# Reading an antibody interface, swap by swap

The starting design is an antibody Fv that sits against a mostly helical patch of a DinB family protein from a Chloroflexota bacterium. Every structure and binding effect described here is a computational prediction, and none has been measured in a lab.

Target sequence: MQELVDDLVVARNEFMSAVGRADEFSAREMIAHVGYWVGSAVEAIQAAEDGQASSFGSDRPPTDEVNETVARVARETDLATVRRREAASFDVLVERLSRMDPSLLSATLPDGATLEQGLREDGADHYREHAAELLA

Starting design: VH: QVQLQQSGAELARPGASVKLSCKASGYTSTDIDISWVKQRTGQGLEWIGENFIFYGAAYHNEKFRGKATLTADKSSSTAYVQLSSLTSEDSAVYFCARIPPLLEGNYWGQGTLVTVSA VL: DVLMTQTPLSLPVSLGDQASISCRSSQSLVNSGGDYLLEWYLQKPGQSPKLLIYKASNRASGVPDRFSGSGSGTDFTLKISRVEAEDLGVYYCFQTYDVDVTFGGGTKLEIK

Co-folded model of the target and the binder:
């Protein structure tokens, strides 16, 4: 568990460094994007705690539609607010990871991935992917 | 018309906790971000933090971390701030406000007076 | 944190006077779109603050045109061309550029 949290923090720091070098409009959309999926990771933890990991996200629109909606809202939101939303969501994820039952990491999500794999994909991996994209 | 209705005045003793509420109504938007602002008698305004009610999350001004805890109830569109370990420094009027840069305007609650006395 | 310094702390006036209030930030408030993320509020005694100016120079809805905001970078000014009794109270500047938003210390506009 601590390894997962430590990796998440490192990846976020790398992402924020890349954001500091990006133009403001790219930064807003990218922070909003990763922040949304950080919030989704928190919801996945809640679903697993409720015994409902296998149905998580089944009522969500297709991923491309979600991403476009998040981007559209971000374009109409100031950078400081987008940063606060991401920071608040990140703090919730770290707190939930610090206190969750580790046995839940093996719970199966609808796509067949484990909760742990989903948390890595929406967390540290996601921050790193978009850090790399901002630097490209 | 958007309205922010705050809970009534609080009288508390040092070391106690109080929980203040701010109910939002009359809006047409689904995203409601509520700021909390402290004002001691005869003094300026201090920003405490912000509830992101839709996201179930809050951002705290570091100065108020450990003093103020922001929570919300999505179903009733209500934001809360809980003030803990009260001292005379916490005696103030506490405002909630919707401070949106892009939305229909800027709305403030009427304020809640908190008095901490031995 | 962005420090917001208002001057003067108290501004005594006669009705009909022109009034000028200064707000200085410890860092630039301009975003990449060229907007200055600085607001002005008026708080009358016993009331909640009310928005007067946003983005340094735009009047909020219903605010009389005797109020004008100006400035750039770190230096901002609120002007009242002809002070009326309803204008008396405490004026605050407020920056929304930084994640930790901050108010100025306030300027009390009062009768001589």
């Amino acid at each position: 568990m601590q390894e997962l949290v430590d990796d998440l923090v490192v990846a976020r720091n790398e992402f924020m460094s890349a954001v500091g070098r990006a133009d403001e409009f790219s930064a807003r959309e990218m922070i909003a994007h990763v922040g949304y999926w950080v919030g989704s990771a928190v919801e996945a933890i809640q679903a697993a705690e409720d015994g409902q990991a296998s149905s998580f996200g089944s009522d969500r629109p297709p991923t491309d539609e979600v991403n476009e909606t998040v981007a559209r809202v971000a374009r109409e939101t100031d950078l400081a607010t987008v940063r606060r939303r991401e920071a608040a969501s990140f703090d919730v994820l770290v707190e939930r990871l610090s206190r969750m039952d580790p046995s839940l990491l093996s719970a199966t999500l609808p796509d067949g991935a484990t909760l742990e794999q989903g948390l890595r994909e929406d967390g540290a991996d996601h921050y790193r992917e978009h850090a790399a994209e901002l630097l490209a | 018309q958007v309205q922010l209705q705050q809970s009534g005045a609080e009288l508390a003793r040092p070391g106690a906790s109080v929980k203040l509420s701010c109910k939002a109504s009359g809006y047409t938007s689904t995203d409601i971000d509520i700021s909390w602002v402290k004002q001691r008698t005869g003094q300026g305004l201090e920003w405490i933090g912000e509830n992101f009610i839709f996201y179930g999350a809050a951002y705290h001004n570091e100065k108020f971390r450990g003093k103020a805890t922001l929570t919300a109830d999505k179903s009733s569109s209500t934001a809360y701030v809980q003030l803990s370990s009260l001292t005379s420094e916490d005696s103030a009027v506490y405002f909630c406000a919707r401070i949106p840069p892009l939305l229909e305007g800027n709305y403030w609650g009427q304020g809640t007076l908190v008095t901490v006395s031995a | 944190d962005v420090l917001m310094t208002q001057t003067p702390l108290s501004l005594p006036v006669s009705l009909g006077d022109q009034a000028s209030i200064s707000c200085r930030s410890s860092q630039s408030l301009v975003n990449s779109g060229g907007d200055y993320l600085l607001e002005w509020y008026l708080q009358k005694p016993g009331q909640s603050p009310k928005l007067l100016i946003y983005k340094a120079s735009n009047r909020a809805s219903g605010v009389p045109d005797r109020f004008s905001g100006s400035g750039s970078g770190t230096d901002f000014t609120l002007k009242i061309s002809r002070v009326e009794a309803e204008d008396l109270g405490v004026y605050y500047c407020f920056q929304t550029y930084d994640v930790d938003v901050t108010f100025g210390g306030g300027t009390k506009l009062e009768i001589k």

Antibody residues carry H: or L: for the heavy or light chain, and target residues have no prefix. Numbering runs sequentially along each chain.

The interface centers on two target arginines. Arg84 forms a salt bridge with H:Glu50 and lies against H:Trp47, H:Phe52 and H:Tyr59. Arg85 pairs with H:Asp33 and contacts H:Phe52 and H:Tyr55. From the light chain, L:Val99 rests on Ala80, Arg83 and Arg84, with a backbone hydrogen bond to the last, while L:Ser32 hydrogen-bonds to Glu24.

## Design 1: H:D33P + H:F52Y + L:D98N

These swaps are predicted to diminish binding sharply. Proline cannot replace the charge that H:Asp33 offers Arg85, and tyrosine adds a hydroxyl to a ring lying against Arg84, Arg85 and Ala88. The original L:Asp98 only grazes the target. No reliable pose emerges, so the new contacts are unknown, and the start remains the running best.

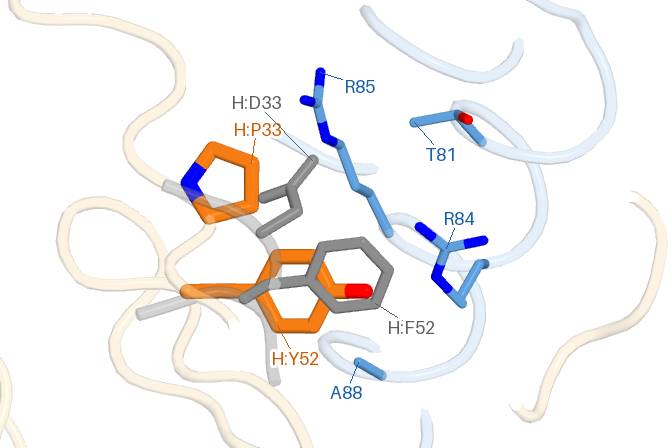
H:F52Y and H:D33P near Arg84, Arg85 and Ala88, with old side chains in gray, new ones in orange and target residues in blue. Here and below, any dashes link polar atoms that lie close in one sampled model; the text goes by what most predictions agree on, which may be fewer bonds.

## Design 2: H:Y59G

This swap underperforms badly in silico. H:Tyr59, in CDR-H2, covers Arg84 and Ala87, whereas glycine merely brushes Ala88. The antibody shifts, picking up contacts with Tyr36 and Val73, while Arg84 loses both H:Trp47 and its hydrogen bond with L:Val99. The tyrosine ring probably helps hold the arrangement around Arg84 together.

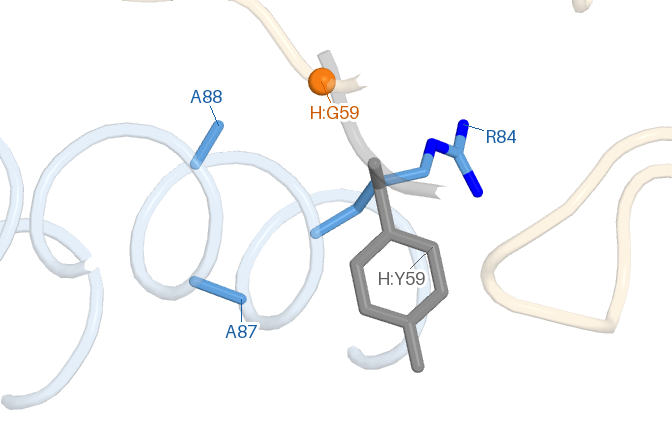
H:Y59G beside Arg84, Ala87 and Ala88.

## Design 3: H:D33P + H:F52W + L:T96S

Affinity is expected to drop steeply with this trio. Proline again removes the acidic partner of Arg85, and tryptophan needs more room than H:Phe52. L:Thr96 starts with only faint contacts to Asp78 and Ala80. The new pose is too uncertain to interpret, and no single swap can be blamed.

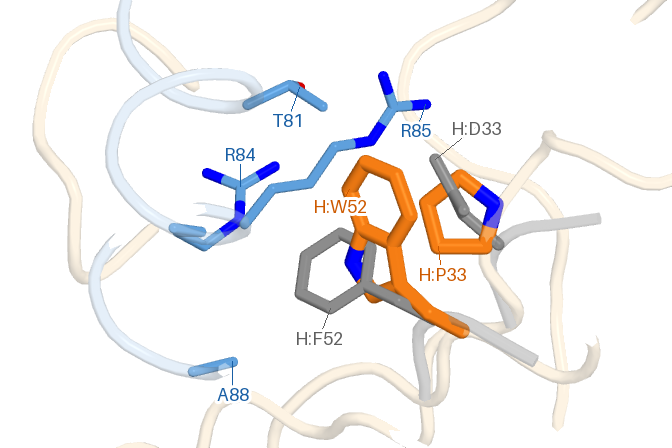
H:F52W and H:D33P laid onto the earlier pose, near Arg84, Arg85 and Ala88.

## Design 4: H:D33L + H:F52L + L:G33E

The combination is predicted to strongly destabilize the complex. H:Leu33 gives up the salt bridge to Arg85, H:Leu52 keeps Arg85 and Ala88 but misses Arg84, and H:Tyr55 comes away from Arg85. L:Glu33 does form a new salt bridge with Arg28, which apparently cannot make up for the losses at the central arginines.

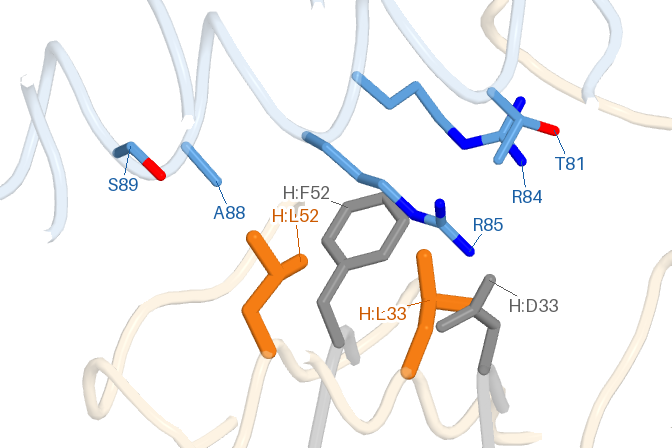
H:F52L and H:D33L with Thr81, Arg84, Arg85 and Ala88.

## Design 5: L:L37Y

This design outperforms the start in silico. L:Leu37, in CDR-L1, has no consistent contact with the target, but tyrosine reaches Asp78 in a target loop. Nearby, L:Asn31 replaces L:Ser32 in packing against Glu24, and L:Val99 lets go of Ala80. The longer side chain seems to span a gap while leaving the arginine contacts intact. L:L37Y is carried forward in the new running best.

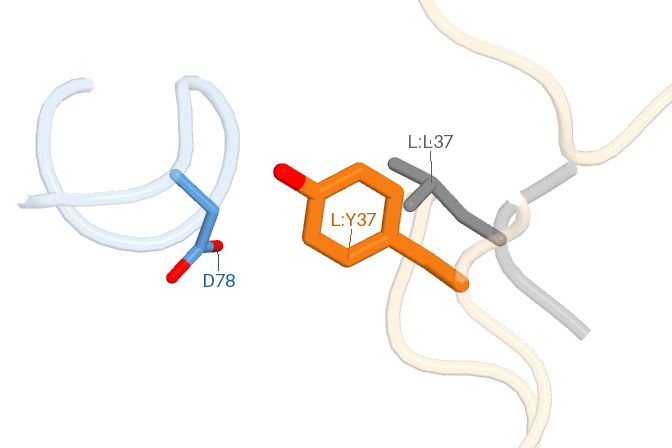
L:L37Y next to Asp78.

## Design 6: H:Y55F + H:A57S + H:A58I

Together, these CDR-H2 swaps are predicted to be highly deleterious. The ring at H:55 loses its hydroxyl and moves from Arg85 to Tyr36. H:Ser57 still rests on Ala88, and H:Ile58 skims it just as alanine does. Leaving Arg85 may contribute, but the contacts do not explain so large a loss.

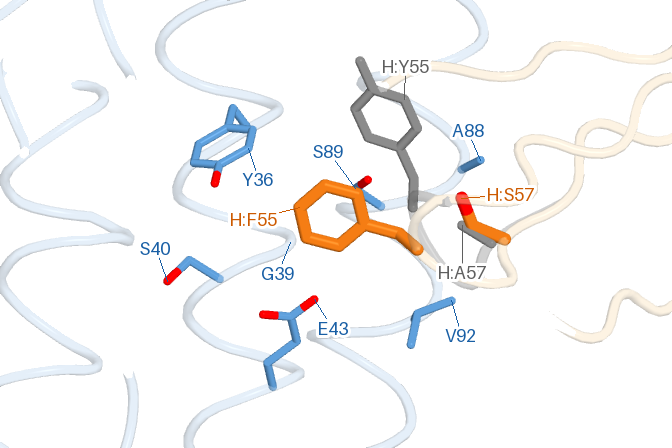
H:Y55F and H:A57S among target residues including Tyr36, Ala88 and Ser89.

## Design 7: H:Y59T

Threonine here is expected to reduce affinity greatly. It contacts Ala88 in place of tyrosine's Arg84 and Ala87. As with glycine, Arg84 loses H:Trp47 and the L:Val99 hydrogen bond, while the heavy chain finds other partners in Gly35, Tyr36 and Val73. A short, branched side chain appears unable to stand in for the ring.

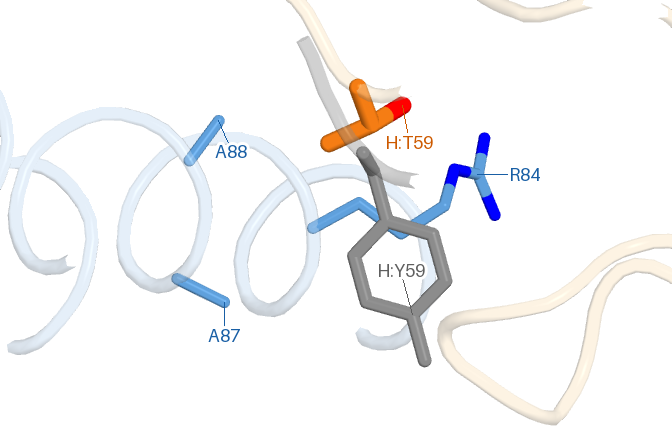
H:Y59T with Arg84, Ala87 and Ala88.

## Design 8: H:F52R + H:Y55F + L:S32F

In silico, this set falls far below the running best. H:Arg52 puts a positive charge beside Arg85 where phenylalanine offers a neutral face, a likely source of repulsion. H:Phe55 has no lasting contact, and in the shifted pose L:Tyr37 leaves Asp78. The gains evidently do not compensate: L:Phe32 lies across Gly20, Ala22, Asp23 and Ala27, and H:Arg98 pairs with Asp78, though it also nears the like-charged Arg84.

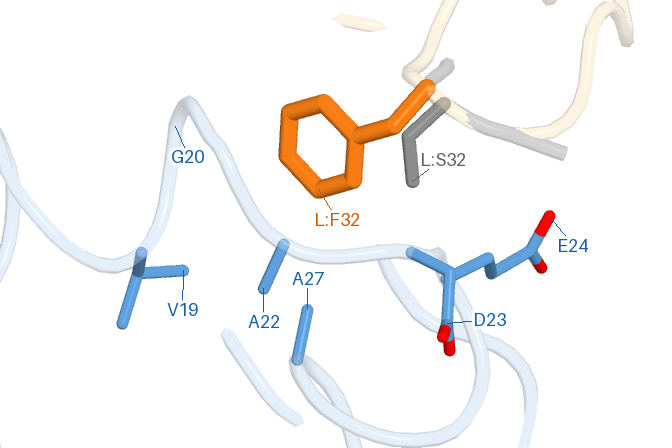
L:S32F near Gly20, Ala22, Asp23 and Ala27, with the old binder laid onto the new pose.

## Design 9: H:F52L + H:A58L + L:S32V

A large loss of binding is predicted for these swaps. Of phenylalanine's partners, H:Leu52 retains only Arg85, and H:Leu58 hardly reaches Ala88. L:Val32 makes backbone-to-backbone hydrogen bonds with Ala22 and Glu24, but the antibody moves, and H:Ala57 parts from Ala88. Both designs with leucine at H:52 lose that position's contact with Arg84, suggesting that the flat ring spans the arginines better.

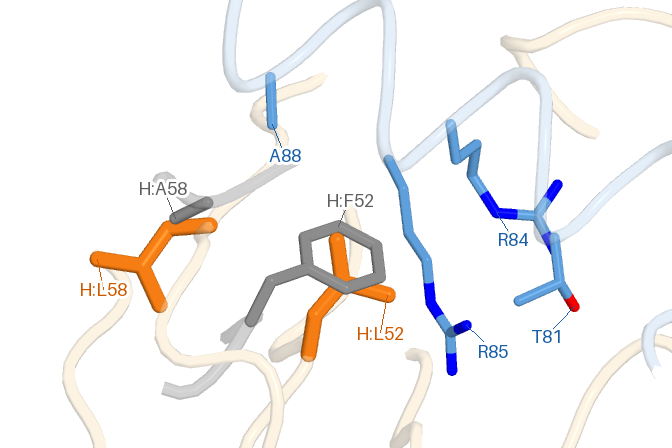
H:F52L and H:A58L alongside Arg84, Arg85 and Ala88.

## Design 10: H:P101K

This CDR-H3 swap is predicted to be deleterious. In the running best, H:Pro101 makes no stable contact. Lysine reaches Asp78 and hydrogen-bonds to Thr81, but also brings its positive charge close to Arg84. That repulsion, or the loss of proline's rigidity, may outweigh the new contacts.

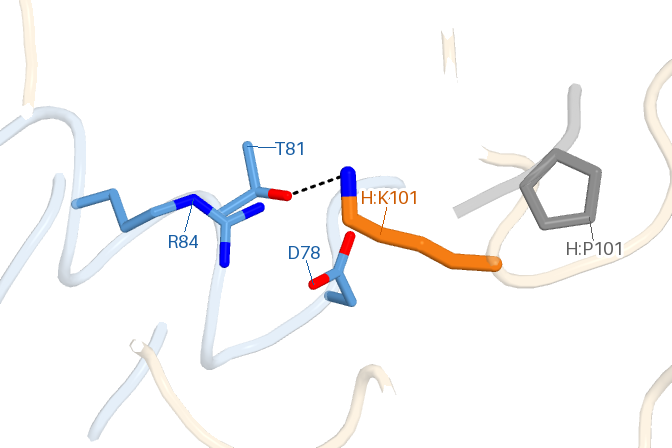
H:P101K with Asp78, Thr81 and Arg84, the old binder overlaid on the new pose.

## Design 11: H:Y59Q + L:Y97W + L:V99L

The design underperforms by a wide margin in silico. Glutamine only grazes Arg84 and Ala88, and L:Trp97 loses tyrosine's faint touch on Ala80. L:Leu99 keeps Arg84 but trades Arg83 for Ala87 and drops the backbone hydrogen bond. H:Trp47 again separates from Arg84, echoing the earlier H:Tyr59 replacements, although the light-chain swaps may share the blame.

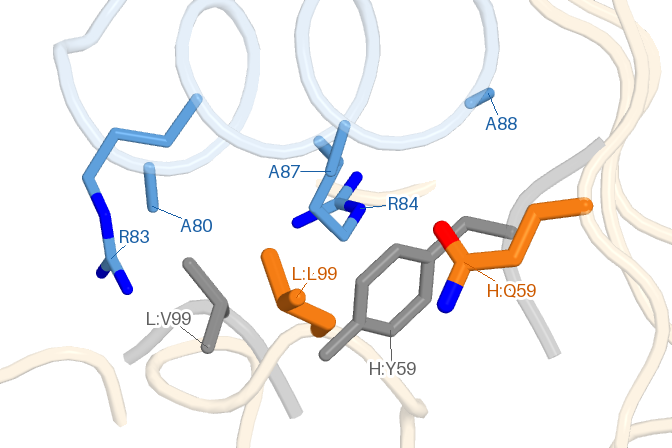
L:V99L and H:Y59Q around Arg83, Arg84, Ala87 and Ala88.

## Design 12: H:A58T

This small swap is predicted to diminish binding. Alanine and threonine both make only glancing contact with Ala88, so the interface offers no clear reason. One possibility is that a larger side chain disturbs CDR-H2 between H:Ala57 and H:Tyr59.

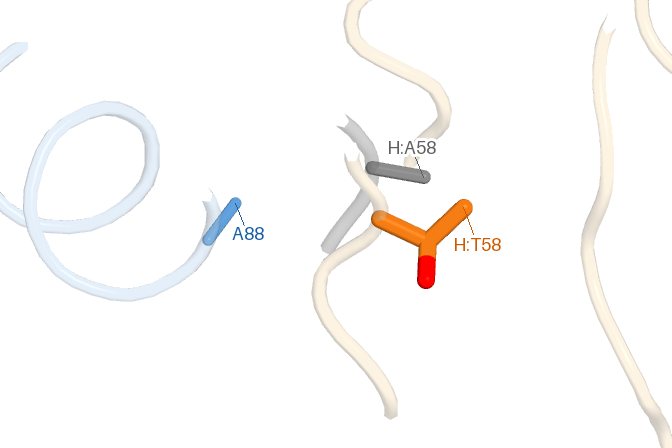
H:A58T near Ala88.

## Design 13: H:Y59A

Alanine is predicted to destabilize the complex severely. Tyrosine's packing against Arg84 and Ala87 gives way to a light touch on Ala88. The antibody slides into contact with Gly35, Tyr36 and Val70, and H:Trp47 leaves Arg84. Since alanine fares much like glycine, the missing ring is a likelier cause than added backbone flexibility.

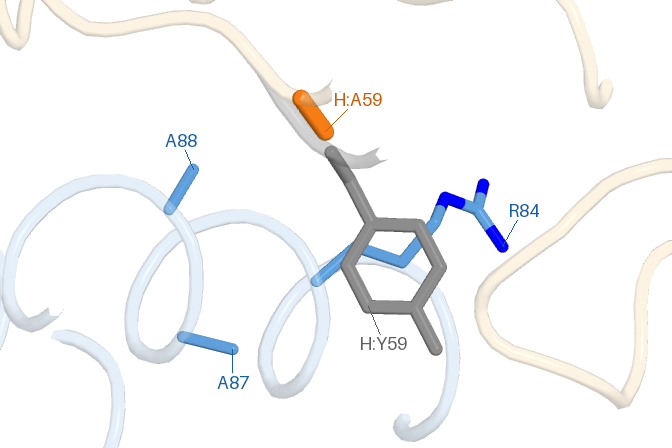
H:Y59A next to Arg84, Ala87 and Ala88.

## Design 14: L:V99W

Tryptophan at this CDR-L3 position is expected to reduce affinity substantially. It keeps valine's contacts with Arg83 and Arg84 and adds Ala87. However, H:Tyr59 loses Arg84 and Ala87, and H:Trp47 loses Arg84. The bulky indole seems to win its place by crowding out its heavy-chain neighbors.

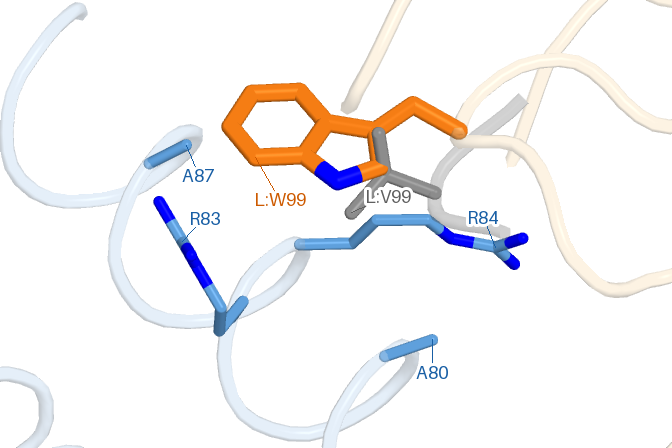
L:V99W with Ala80, Arg83, Arg84 and Ala87.

## Design 15: H:Y55F + L:G33Y + L:V101L

These swaps are predicted to boost binding. L:Tyr33 lays a ring against Glu24 and Phe25, where glycine has no regular contact, and the longer L:Leu101 settles against Arg84, which valine only brushes. Meanwhile, the ring at H:55 loosens from Arg85 and the L:Val99 backbone hydrogen bond disappears. The added light-chain packing plausibly outweighs those losses, though no swap is tested alone. All three join the running best.

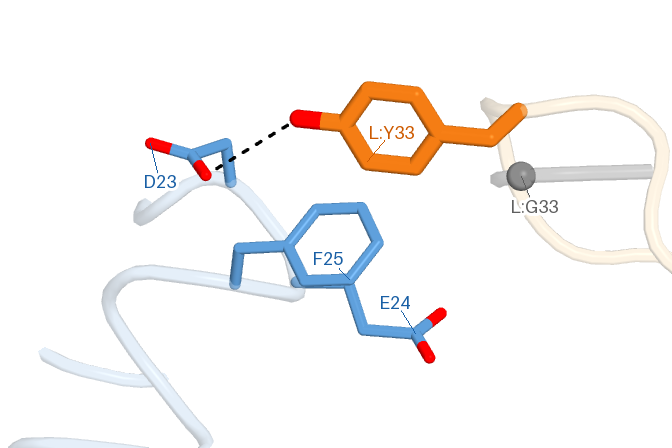
L:G33Y beside Asp23, Glu24 and Phe25.

## Design 16: H:A58M

Methionine underperforms the new running best in silico. Despite its length, it skims Ala88 just as alanine does, so the contacts leave the result unexplained. As with threonine, the cost may lie within the antibody's own loop.

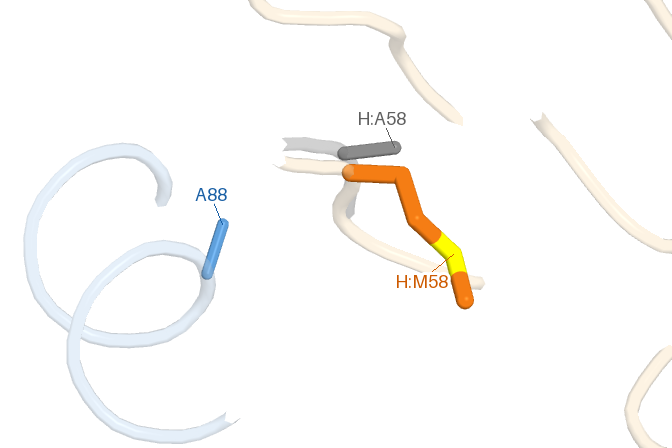
H:A58M alongside Ala88.

## The final design

The overall best is design 15, which carries H:Y55F + L:G33Y + L:L37Y + L:V101L and far outperforms the start in silico.

Final sequence: VH: QVQLQQSGAELARPGASVKLSCKASGYTSTDIDISWVKQRTGQGLEWIGENFIFFGAAYHNEKFRGKATLTADKSSSTAYVQLSSLTSEDSAVYFCARIPPLLEGNYWGQGTLVTVSA VL: DVLMTQTPLSLPVSLGDQASISCRSSQSLVNSYGDYYLEWYLQKPGQSPKLLIYKASNRASGVPDRFSGSGSGTDFTLKISRVEAEDLGVYYCFQTYDVDLTFGGGTKLEIK

Its confidently modeled interface retains the salt bridges to Arg84 and Arg85. CDR-L1 now covers more of the target, including hydrogen bonds from L:Asn31 to Glu24 and from L:Tyr37 to Arg28.

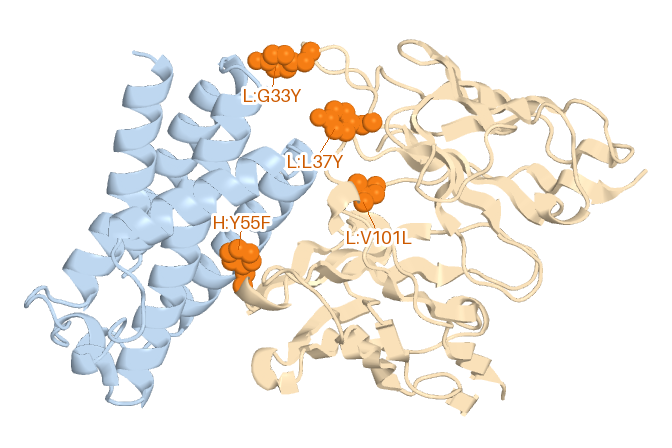
The whole final complex, with the target in pale blue, the binder in pale orange and side chains that differ from the start as orange spheres.

## What this target wants from a binder

The predictions favor surrounding Arg84 and Arg85 with acids for their charged tips, H:Glu50 and H:Asp33, and aromatic rings for their long flanks, H:Trp47, H:Phe52 and H:Tyr59. The evidence is firmest for H:Tyr59, where every replacement tried alone is heavily penalized. H:Asp33 and H:Phe52 are changed only in combinations, and the case for H:Trp47 and H:Glu50 rests on contacts alone.

On the light chain, they favor tyrosine at L:37 to reach Asp78 and Arg28, and a compact valine at L:99. Tyrosine at L:33 against Glu24 and Phe25, and leucine at L:101 against Arg84, are supported as part of a group.

They disfavor positive charges beside the central arginines, small residues at H:59, tryptophan's bulk at L:99 and side chains larger than alanine at H:58. New contacts are predicted to pay off when the salt bridges and the aromatic cluster around Arg84 stay in place.